# Side-chain changes in a minibinder against a DSBA-like protein

The target is a DSBA-like thioredoxin domain-containing protein from Anaeromyxobacter. Its site spans a helical face, neighbouring loops and an exposed strand, and the binder is a 65-residue miniprotein.

Target sequence: MSPHFRHAQPVALVLYEDPLSPWCLVAERRILTALEDVEGAFGALQLEPYPTRLEPRAMTKSERRALARAARKAAREPEAAAVTDDLWLSPDPPLTSIPALTALAAARLQGPSREAALRHAIREASLVRGLNVARTDVLLELAERAGLDLHRFAGALAAPATERRVREVHESAFDKGIRGAPALVIGDEWLVAGPRSVDEYRTVLRRYASARLGLAPLKTLH

Starting binder: MLTVEELKEKFLKIIKESNIKYDEDEADYFFYQVFNQYPEDKLEELLKHFAKVFEYYNSPYYRLP

Backbone model:
């Protein structure tokens, strides 16, 4: 019996993401599509926080226009067709990603299903409806609608340890060389920076799986 | 002290002079993502890491240390 049985452990997949980024939504959906076509080596896609807006900072008109263009460009993709540029044209845009990411960390304490429901609600509220998800009152309303235990959520959202955890995850990713979201890390070894096509994600996932198994000459997979 | 727009101009000039292929909308958006991760008093560090940061976006993948 060979040591190949140790390869039955799934390869870790981590997407560093920020719900304020429409391209993180696109990337997540494309990675999940790509995983449908890649044979059995990979674990479930794990989402970890990566704030694209770390500290509150006033935005120039040029920055607002760039963010609005990115939203409109993402809305041309089937994965993000509902996205609007309303958020960045709003008089009250989110100046920091930290509150929304802290809310997701708080929701995680109630399980992955509740975290996913809140992520969906935050993305819809911000990317589609242009609501400022850095506001606590907005986050509390979204959590209630997403079916979270509001008492536990409010306590966790206010707890300094929850925000500290978000900042620690970001700092660790930054120290590894990650400088933006979306960023996919495969097996703790390979970084795919930025959103890619489904075919690009398929190719890199297949290449990683082949390299890990020592099957580098699998030429039929190129 | 440089304004955010002056920093963006320097960022784009470095990319243009490096002959690295880039999509202008992606580079513009990417600049703001990187810029917004640095406190104002450390923005010079942004410029020091510039070529390495953009290299990640021009490769199909990059090996982590």
């Amino acid at each position: 019996m060979s040591p190949h049985f140790r390869h039955a452990q799934p390869v870790a997949l981590v997407l560093y993401e920020d719900p304020l980024s429409p391209w993180c939504l696109v990337a997540e959906r494309r990675i999940l599509t790509a995983l449908e076509d890649v044979e059995g080596a990979f674990g479930a896609l794990q989402l970890e926080p990566y704030p694209t807006r770390l500290e509150p900072r006033a935005m120039t008109k040029s920055e607002r226009r760039a963010l609005a263009r990115a939203a409109r460009k993402a809305a041309r993709e089937p994965e993000a067709a509902a996205v609007t540029d309303d958020l960045w044209l709003s008089p009250d845009p989110p100046l920091t990603s930290i509150p929304a990411l802290t809310a997701l960390a708080a929701a995680r304490l109630q399980g992955p299903s509740r975290e996913a429901a809140l992520r969906h609600a935050i993305r819809e509220a911000s990317l589609v409806r242009g609501l400022n998800v850095a506001r606590t009152d907005v986050l509390l309303e979204l959590a209630e609608r997403a079916g979270l235990d509001l008492h536990r959520f409010a306590g966790a959202l206010a707890a300094p340890a929850t925000e500290r955890r978000v900042r620690e995850v970001h700092e660790s990713a930054f120290d590894k060389g990650i400088r933006g979201a979306p960023a996919l890390v495969i097996g703790d070894e390979w970084l795919v920076a930025g959103p890619r096509s489904v075919d690009e994600y398929r190719t890199v996932l297949r290449r990683y799986a082949s390299a890990r198994l020592g099957l580098a000459p699998l030429k039929t997979l190129h | 002290m440089l304004t955010v727009e002056e920093l963006k101009e320097k960022f784009l000039k470095i990319i243009k002079e490096s002959n690295i292929k880039y999509d202008e909308d992606e580079a513009d958006y990417f600049f703001y993502q990187v810029f917004n991760q640095y406190p104002e008093d450390k923005l010079e560090e942004l410029l020091k890491h510039f070529a390495k940061v953009f290299e990640y976006y021009n490769s199909p993948y990059y090996r982590l240390p």

All structures here are predicted, and every verdict on binding is computed from their interfaces rather than measured.

## The second helix and its neighbours

Step 1 is D28E/Q33F, in the binder's second helix. Asp28 forms a salt bridge with target Arg69, while Gln33 touches target Thr52 and hydrogen-bonds to the Ala181 backbone. The design ranks lower than the start and is dropped. Glu28 keeps the bridge, and Phe33 lies against target Thr52, Gly180 and Ala181. A phenyl ring cannot replace the amide's hydrogen bond, which may be the cost.

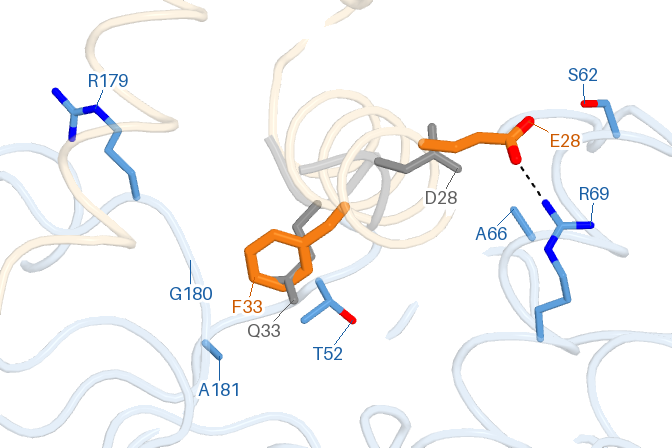
D28E/Q33F near target Thr52, Arg69 and Ala181, with old side chains gray, new ones orange and target residues blue. Only one of the repeated predictions is pictured each time, with dashes for its possible hydrogen bonds; the text follows the consensus of the predictions, so the two can differ.

Step 2 makes Q37T/Y61F. Binder Gln37 hydrogen-bonds to target Tyr50, His170 and the Arg179 backbone; Tyr61, in the binder's tail, rests on target Trp190 and Val204. The ranking is about level, and the start is retained. Thr37 bonds to the backbone of target Pro51 and Thr52, and Phe61 meets target Val204 and Arg207. The new contacts plausibly offset those lost.

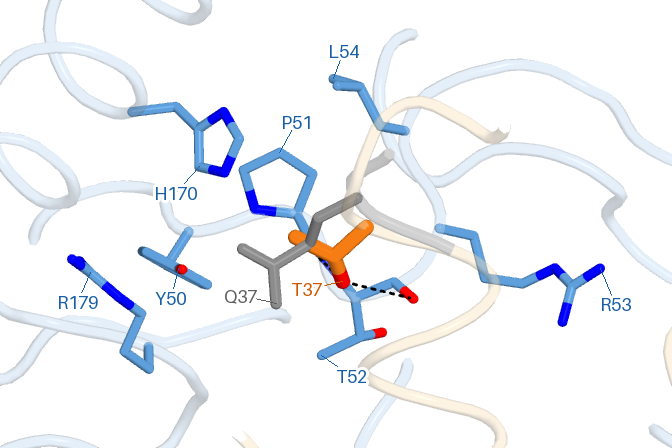
Q37T among target Tyr50, Pro51, Thr52 and His170.

Step 3 tries F30M/S59R. Binder Phe30 only grazes target Arg179, and Ser59 bonds through its backbone to target Arg196. This pair is predicted to bind better and becomes the best design so far. Met30 has no lasting target contact and Arg59 keeps the same backbone bond, so the contacts do not explain the gain.

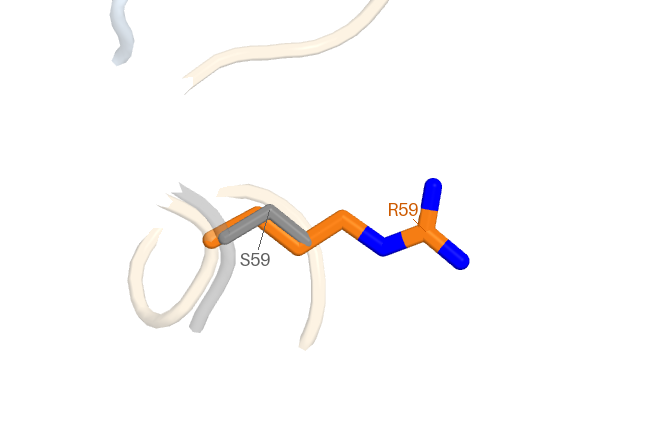
S59R, with no target residue near enough to draw.

Step 4 is F35H/Y57E. Binder Phe35 leans on target Arg57 and bonds to it through the backbone; binder Tyr57, in the third helix, covers target Ala193 and Gly194. The variant ranks lower and is set aside. His35 still engages target Arg57, while Glu57 gains a backbone bond to target Arg196 but leaves Gly194. A carboxylate probably covers these small, uncharged residues less well than a ring.

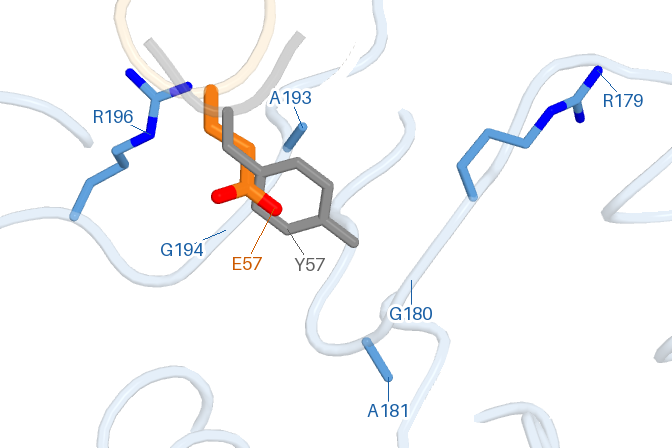
Y57E beside target Ala193, Gly194 and Arg196.

## The loop after the second helix

Step 5 introduces E5R/Y38D. Glu5, in the binder's first helix, lightly brushes target Thr60 and Ser62. Binder Tyr38 lies against target Phe174 and makes a backbone bond to target Arg57. Predicted binding is far worse, and neither change stays. Arg5 finds no steady partner, and Asp38 retains only a faint contact with target Arg57. Replacing the nonpolar cover on Phe174 with a charge may be costly, though Arg5 could also contribute.

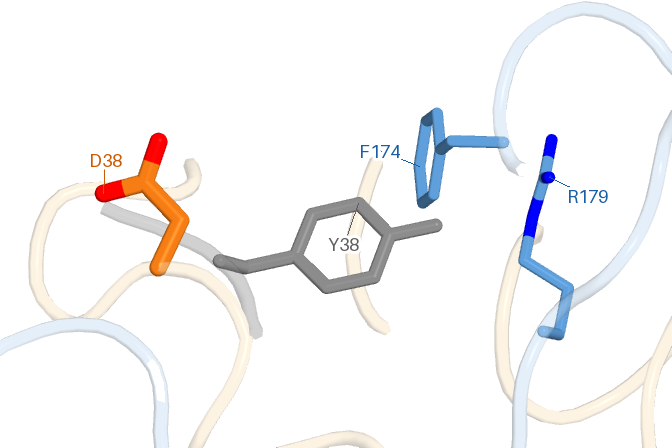
Y38D near target Phe174 and Arg179.

Step 6 makes Y38I/L43K. Binder Tyr38 again starts against target Phe174 and Arg57, while Leu43 scarcely reaches that arginine. The result ranks higher, so both changes join F30M/S59R in the best design so far. Ile38 keeps the Phe174 contact, and Lys43 has no steady target partner. Elsewhere, binder Val4, Glu5 and Glu26 settle against target Arg57, Thr60 and Lys73 respectively, while the salt bridges to target Arg69 disappear. A compact hydrophobic residue may let the binder seat differently, but neither change is tested alone.

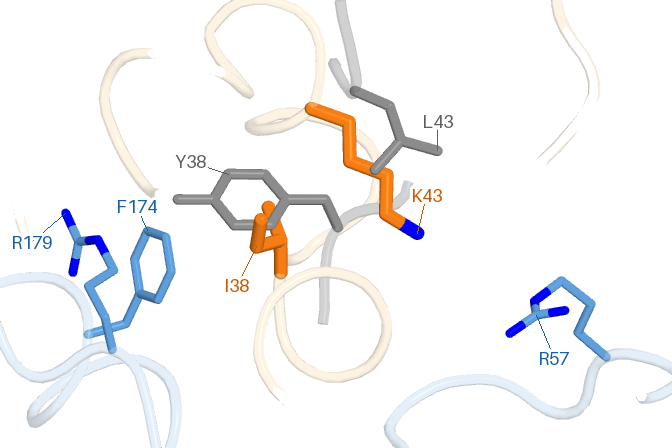
Y38I/L43K with target Arg57, Phe174 and Arg179.

## The helical faces and the tail

Step 7 is Y29N/N36F. Binder Tyr29 nestles among target Trp23, Leu67 and Ala70. Binder Asn36 touches target Arg53, pairs backbones with Leu54 and hydrogen-bonds to Arg57 and Glu63. The design ranks far lower and is discarded. Asn29 hardly reaches the nonpolar patch, and Phe36 touches the charged residues without any of the former hydrogen bonds. Each position seems to receive the chemistry that suits the other.

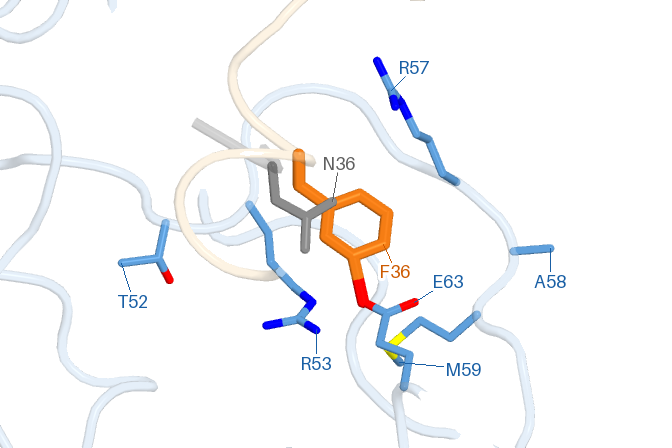
N36F amid target Arg53, Arg57 and Glu63.

Step 8 puts H49M/Y56M in the binder's third helix. His49 touches target Phe174 and hydrogen-bonds to Arg179. Tyr56 spans target Gly177, Leu191 and Ala193, bonding to the Gly177 backbone and, through its own backbone, to Arg196. The pair is predicted to bind worse and is dropped. The methionines keep much of the nonpolar contact, but Met49 loses target Arg179 and Met56 loses Gly177. This surface appears to favor rings that also offer a polar group.

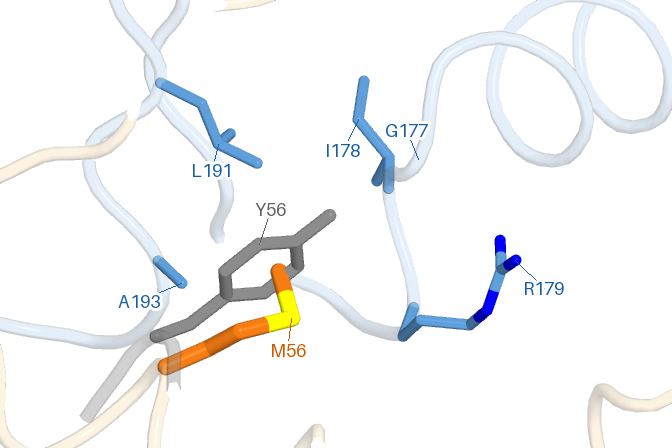
Y56M beside target Gly177, Leu191 and Ala193.

Step 9 tries E26F/H49M. Binder Glu26 forms a salt bridge with target Lys73, and His49 sits against target Phe174 and Arg179. The ranking falls, leaving the best design so far in place. Phe26 makes no stable target contact; Met49 touches both of histidine's partners but lacks its hydrogen bond. That bond is missing in both Met49 variants and may matter, as may the lost bridge.

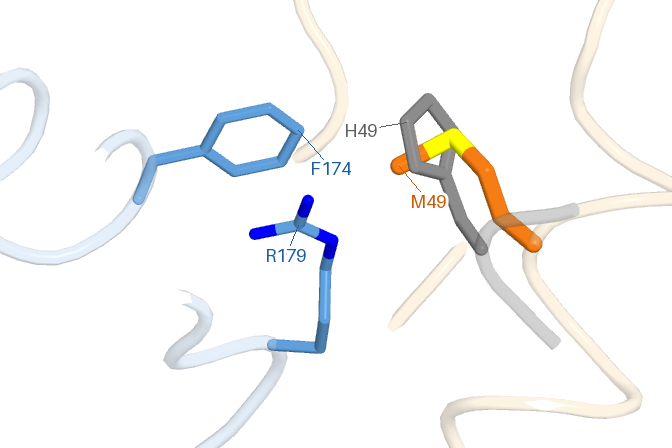
H49M next to target Phe174 and Arg179.

Step 10 changes the binder's tail with P60G/Y61E. Pro60 skims target Val192, Arg196 and Val204, and Tyr61 rests on target Trp190. The variant ranks lower and is not kept. Gly60 gains a backbone bond to target Ala193, and Glu61 trades Trp190 for target Val204 and a salt bridge with Arg207. Binder Arg59 loses its bond to target Arg196. These losses, perhaps with glycine's added flexibility, seem to outweigh the new polar contacts.

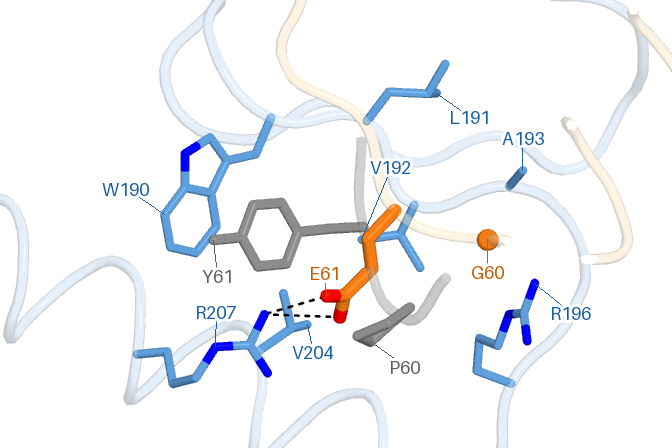
P60G/Y61E near target Trp190, Ala193, Val204 and Arg207.

Step 11 is Y32L/Q37M. Binder Tyr32 lies along target Ser62, Glu63 and Ala66, hydrogen-bonding to the serine. Binder Gln37 touches target Thr52 and bonds to Tyr50, His170 and the Arg179 backbone. The design is predicted to bind far worse and is rejected. Leu32 reaches only target Glu63, while Met37 sits against target Tyr50, Thr52 and Gly180. Neither makes a hydrogen bond, suggesting that nonpolar bulk is not enough here.

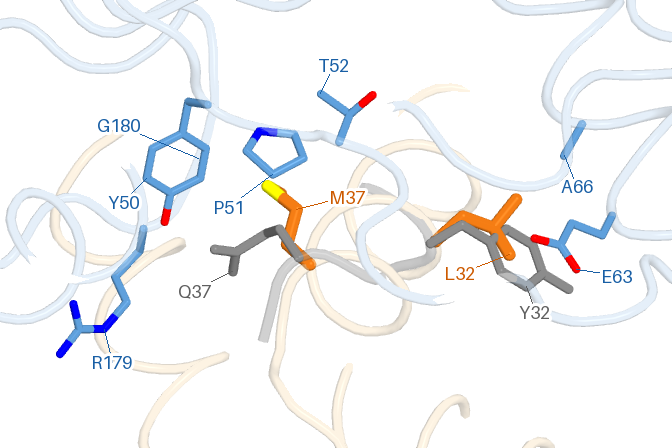
Y32L/Q37M with target Tyr50, Thr52, Glu63 and Ala66.

Step 12 makes H49W/R63W. Binder His49 contacts target Phe174 and Arg179, whereas binder Arg63 has only a glancing contact with target Glu189 and Trp190. This design ranks far lower and is dropped. Trp63 now rests on target Trp190, but Trp49 loses Phe174 and the hydrogen bond to Arg179. The larger indole may fit poorly in histidine's place, although the tail change could share the blame.

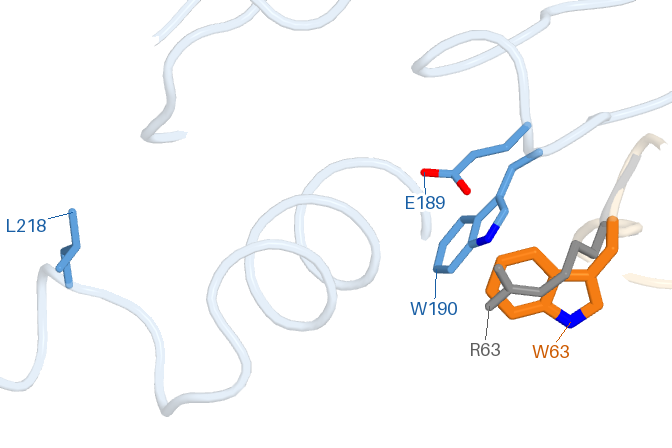
R63W beside target Glu189, Trp190 and Leu218.

Step 13 tries N36H/R63N. Binder Asn36 links target Arg53, Leu54, Arg57 and Glu63, and binder Arg63 sits at the fringe of target Glu189 and Trp190. Predicted binding is much worse, so the pair is discarded. His36 keeps the bonds to target Leu54 and Glu63 but not to Arg57, and Asn63 bonds to target Trp190. As with Phe36, a ring may be too bulky for this polar niche.

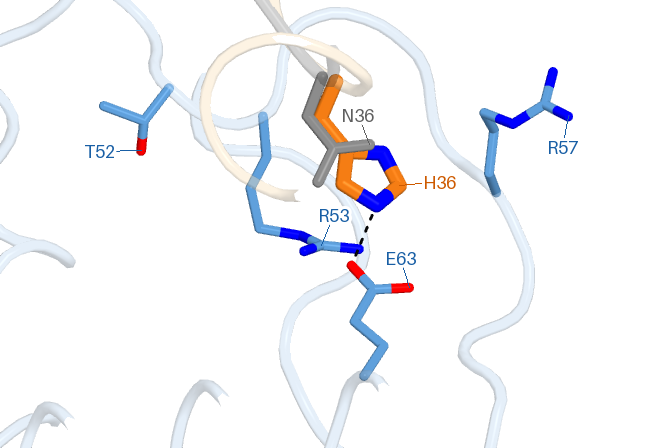
N36H among target Thr52, Arg53, Arg57 and Glu63.

## The central loops and their flanks

Step 14 is Q37H/P39E. Binder Gln37 bridges target Tyr50, His170 and the Arg179 backbone, and Pro39 fits against target Leu54, His170 and Phe174. The variant ranks far lower and is set aside. His37 preserves most of glutamine's contacts but not the bond to the Arg179 backbone. Glu39 gives up proline's contacts and lies close to target Glu171, so charge repulsion probably adds to the loss.

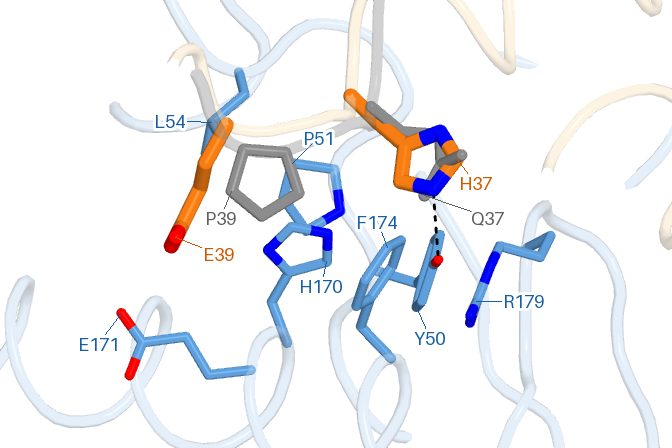
Q37H/P39E near target Tyr50, His170, Glu171 and Phe174.

Step 15 combines E5R/Y61F. Binder Glu5 now touches and hydrogen-bonds to target Thr60, and Tyr61 lies on target Trp190. The pair is predicted to bind far worse and is not carried forward. Arg5 has no steady partner, while Phe61 keeps target Trp190 and adds Val204. Binder Ile38 also loses target Phe174, and Lys42 its bridge to target Asp175. Since Y61F was part of a neutral pair in step 2, Arg5 is the likelier cause, though the background differs.

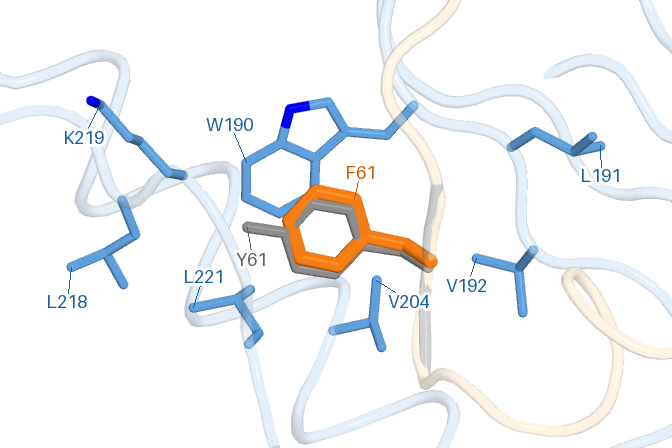
Y61F beside target Trp190, Val192 and Val204.

Step 16 makes I38Y/Y61E. Binder Ile38 touches target Phe174, and Tyr61 touches target Trp190. The design ranks lower, so both residues stay as they were. Tyr38 still meets Phe174, and Glu61 contacts target Trp190 and Val204 and pairs with Arg207. Binder Val4 and Glu26 lose the packing gained in step 6. That fits a seating advantage for isoleucine, but Glu61 also appears in the lower-ranked step 10.

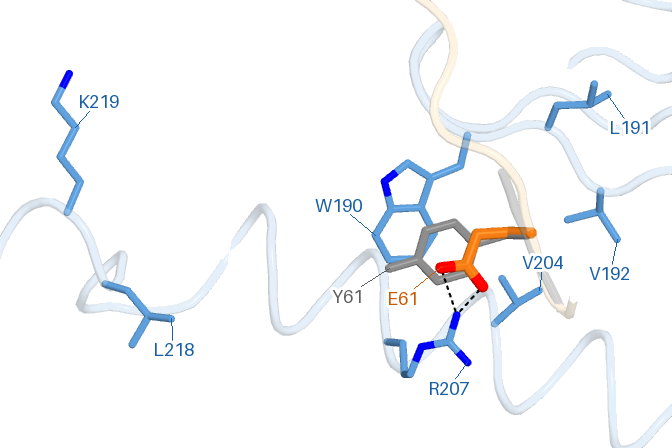
Y61E with target Trp190, Val204 and Arg207.

Step 17 tries Y29M/F35K. Binder Tyr29 covers target Trp23, Leu67 and Ala70, while Phe35 now only brushes target Arg57. Predicted binding is worse, and the changes are dropped. Met29 reaches Ala70 alone, and Lys35 makes a backbone bond to target Arg57 while bringing a like charge near it. Thinner cover of the nonpolar patch and repulsion are both plausible costs.

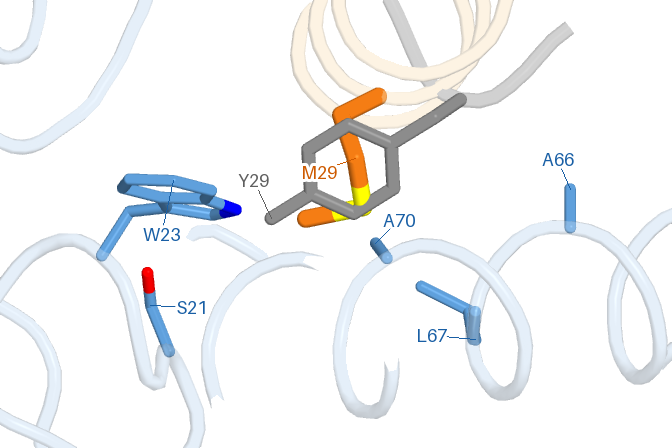
Y29M facing target Trp23, Leu67 and Ala70.

Step 18 is N36Q/Q37D. Binder Asn36 bonds to target Leu54, Arg57 and Glu63, and Gln37 to target Tyr50, His170 and Arg179. The result ranks far lower and is rejected. Gln36 bonds to the backbone of target Pro51, Thr52 and Leu54, abandoning Arg57 and Glu63. Asp37 holds target Tyr50 and His170 but loses Arg179. Polarity alone seems insufficient: reach probably matters, and a carboxylate lacks the amide's hydrogen-bond donor.

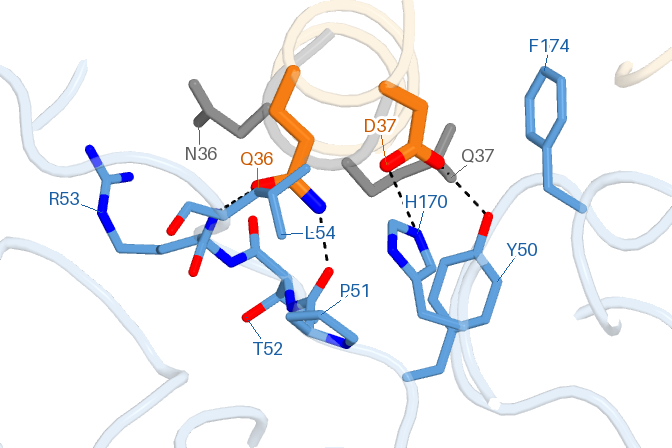
N36Q/Q37D among target Tyr50, Pro51, Thr52, Leu54 and His170.

## The whole interface

The overall best is the design from step 6, carrying F30M/Y38I/L43K/S59R. It ranks far higher than the start, and its interface is predicted with confidence.

Final binder: MLTVEELKEKFLKIIKESNIKYDEDEADYMFYQVFNQIPEDKKEELLKHFAKVFEYYNRPYYRLP

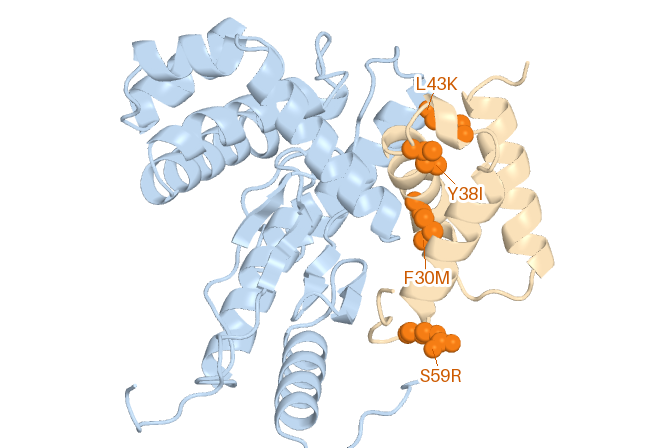
The final complex, with the target pale blue, the binder pale orange and side chains that differ from the start as orange spheres.

The predictions favor a centre of closely fitted amides: binder Asn36 between target Arg57 and Glu63, and Gln37 reaching from target Tyr50 to the Arg179 backbone. Every variant altering either ranks far lower, except the one with Thr37, which finds other backbone partners.

Around that centre they favor aromatic cover, with binder Tyr29 on the target's Trp23 patch and binder Tyr57 over target Ala193 and Gly194. Rings that also hydrogen-bond suit binder positions 32, 49 and 56, and compact nonpolar residues at 38 and 39 suit target Phe174. At the edges, binder Glu5 and Glu26 meet target Thr60 and Lys73. The tail keeps an aromatic residue at 61 beside target Trp190, while binder Tyr62 and Leu64 pair backbones with target Leu191 and Glu189.

Because the changes come in pairs, these preferences are inferences. The predictions argue against rings at binder position 36, arginine at 5, acids at 38, 57 or 61, and like charges beside target Arg57 or Glu171. An extra salt bridge is no guarantee of better predicted binding: many lower-ranked variants form one with target Arg69 or Arg207, and the best design has neither.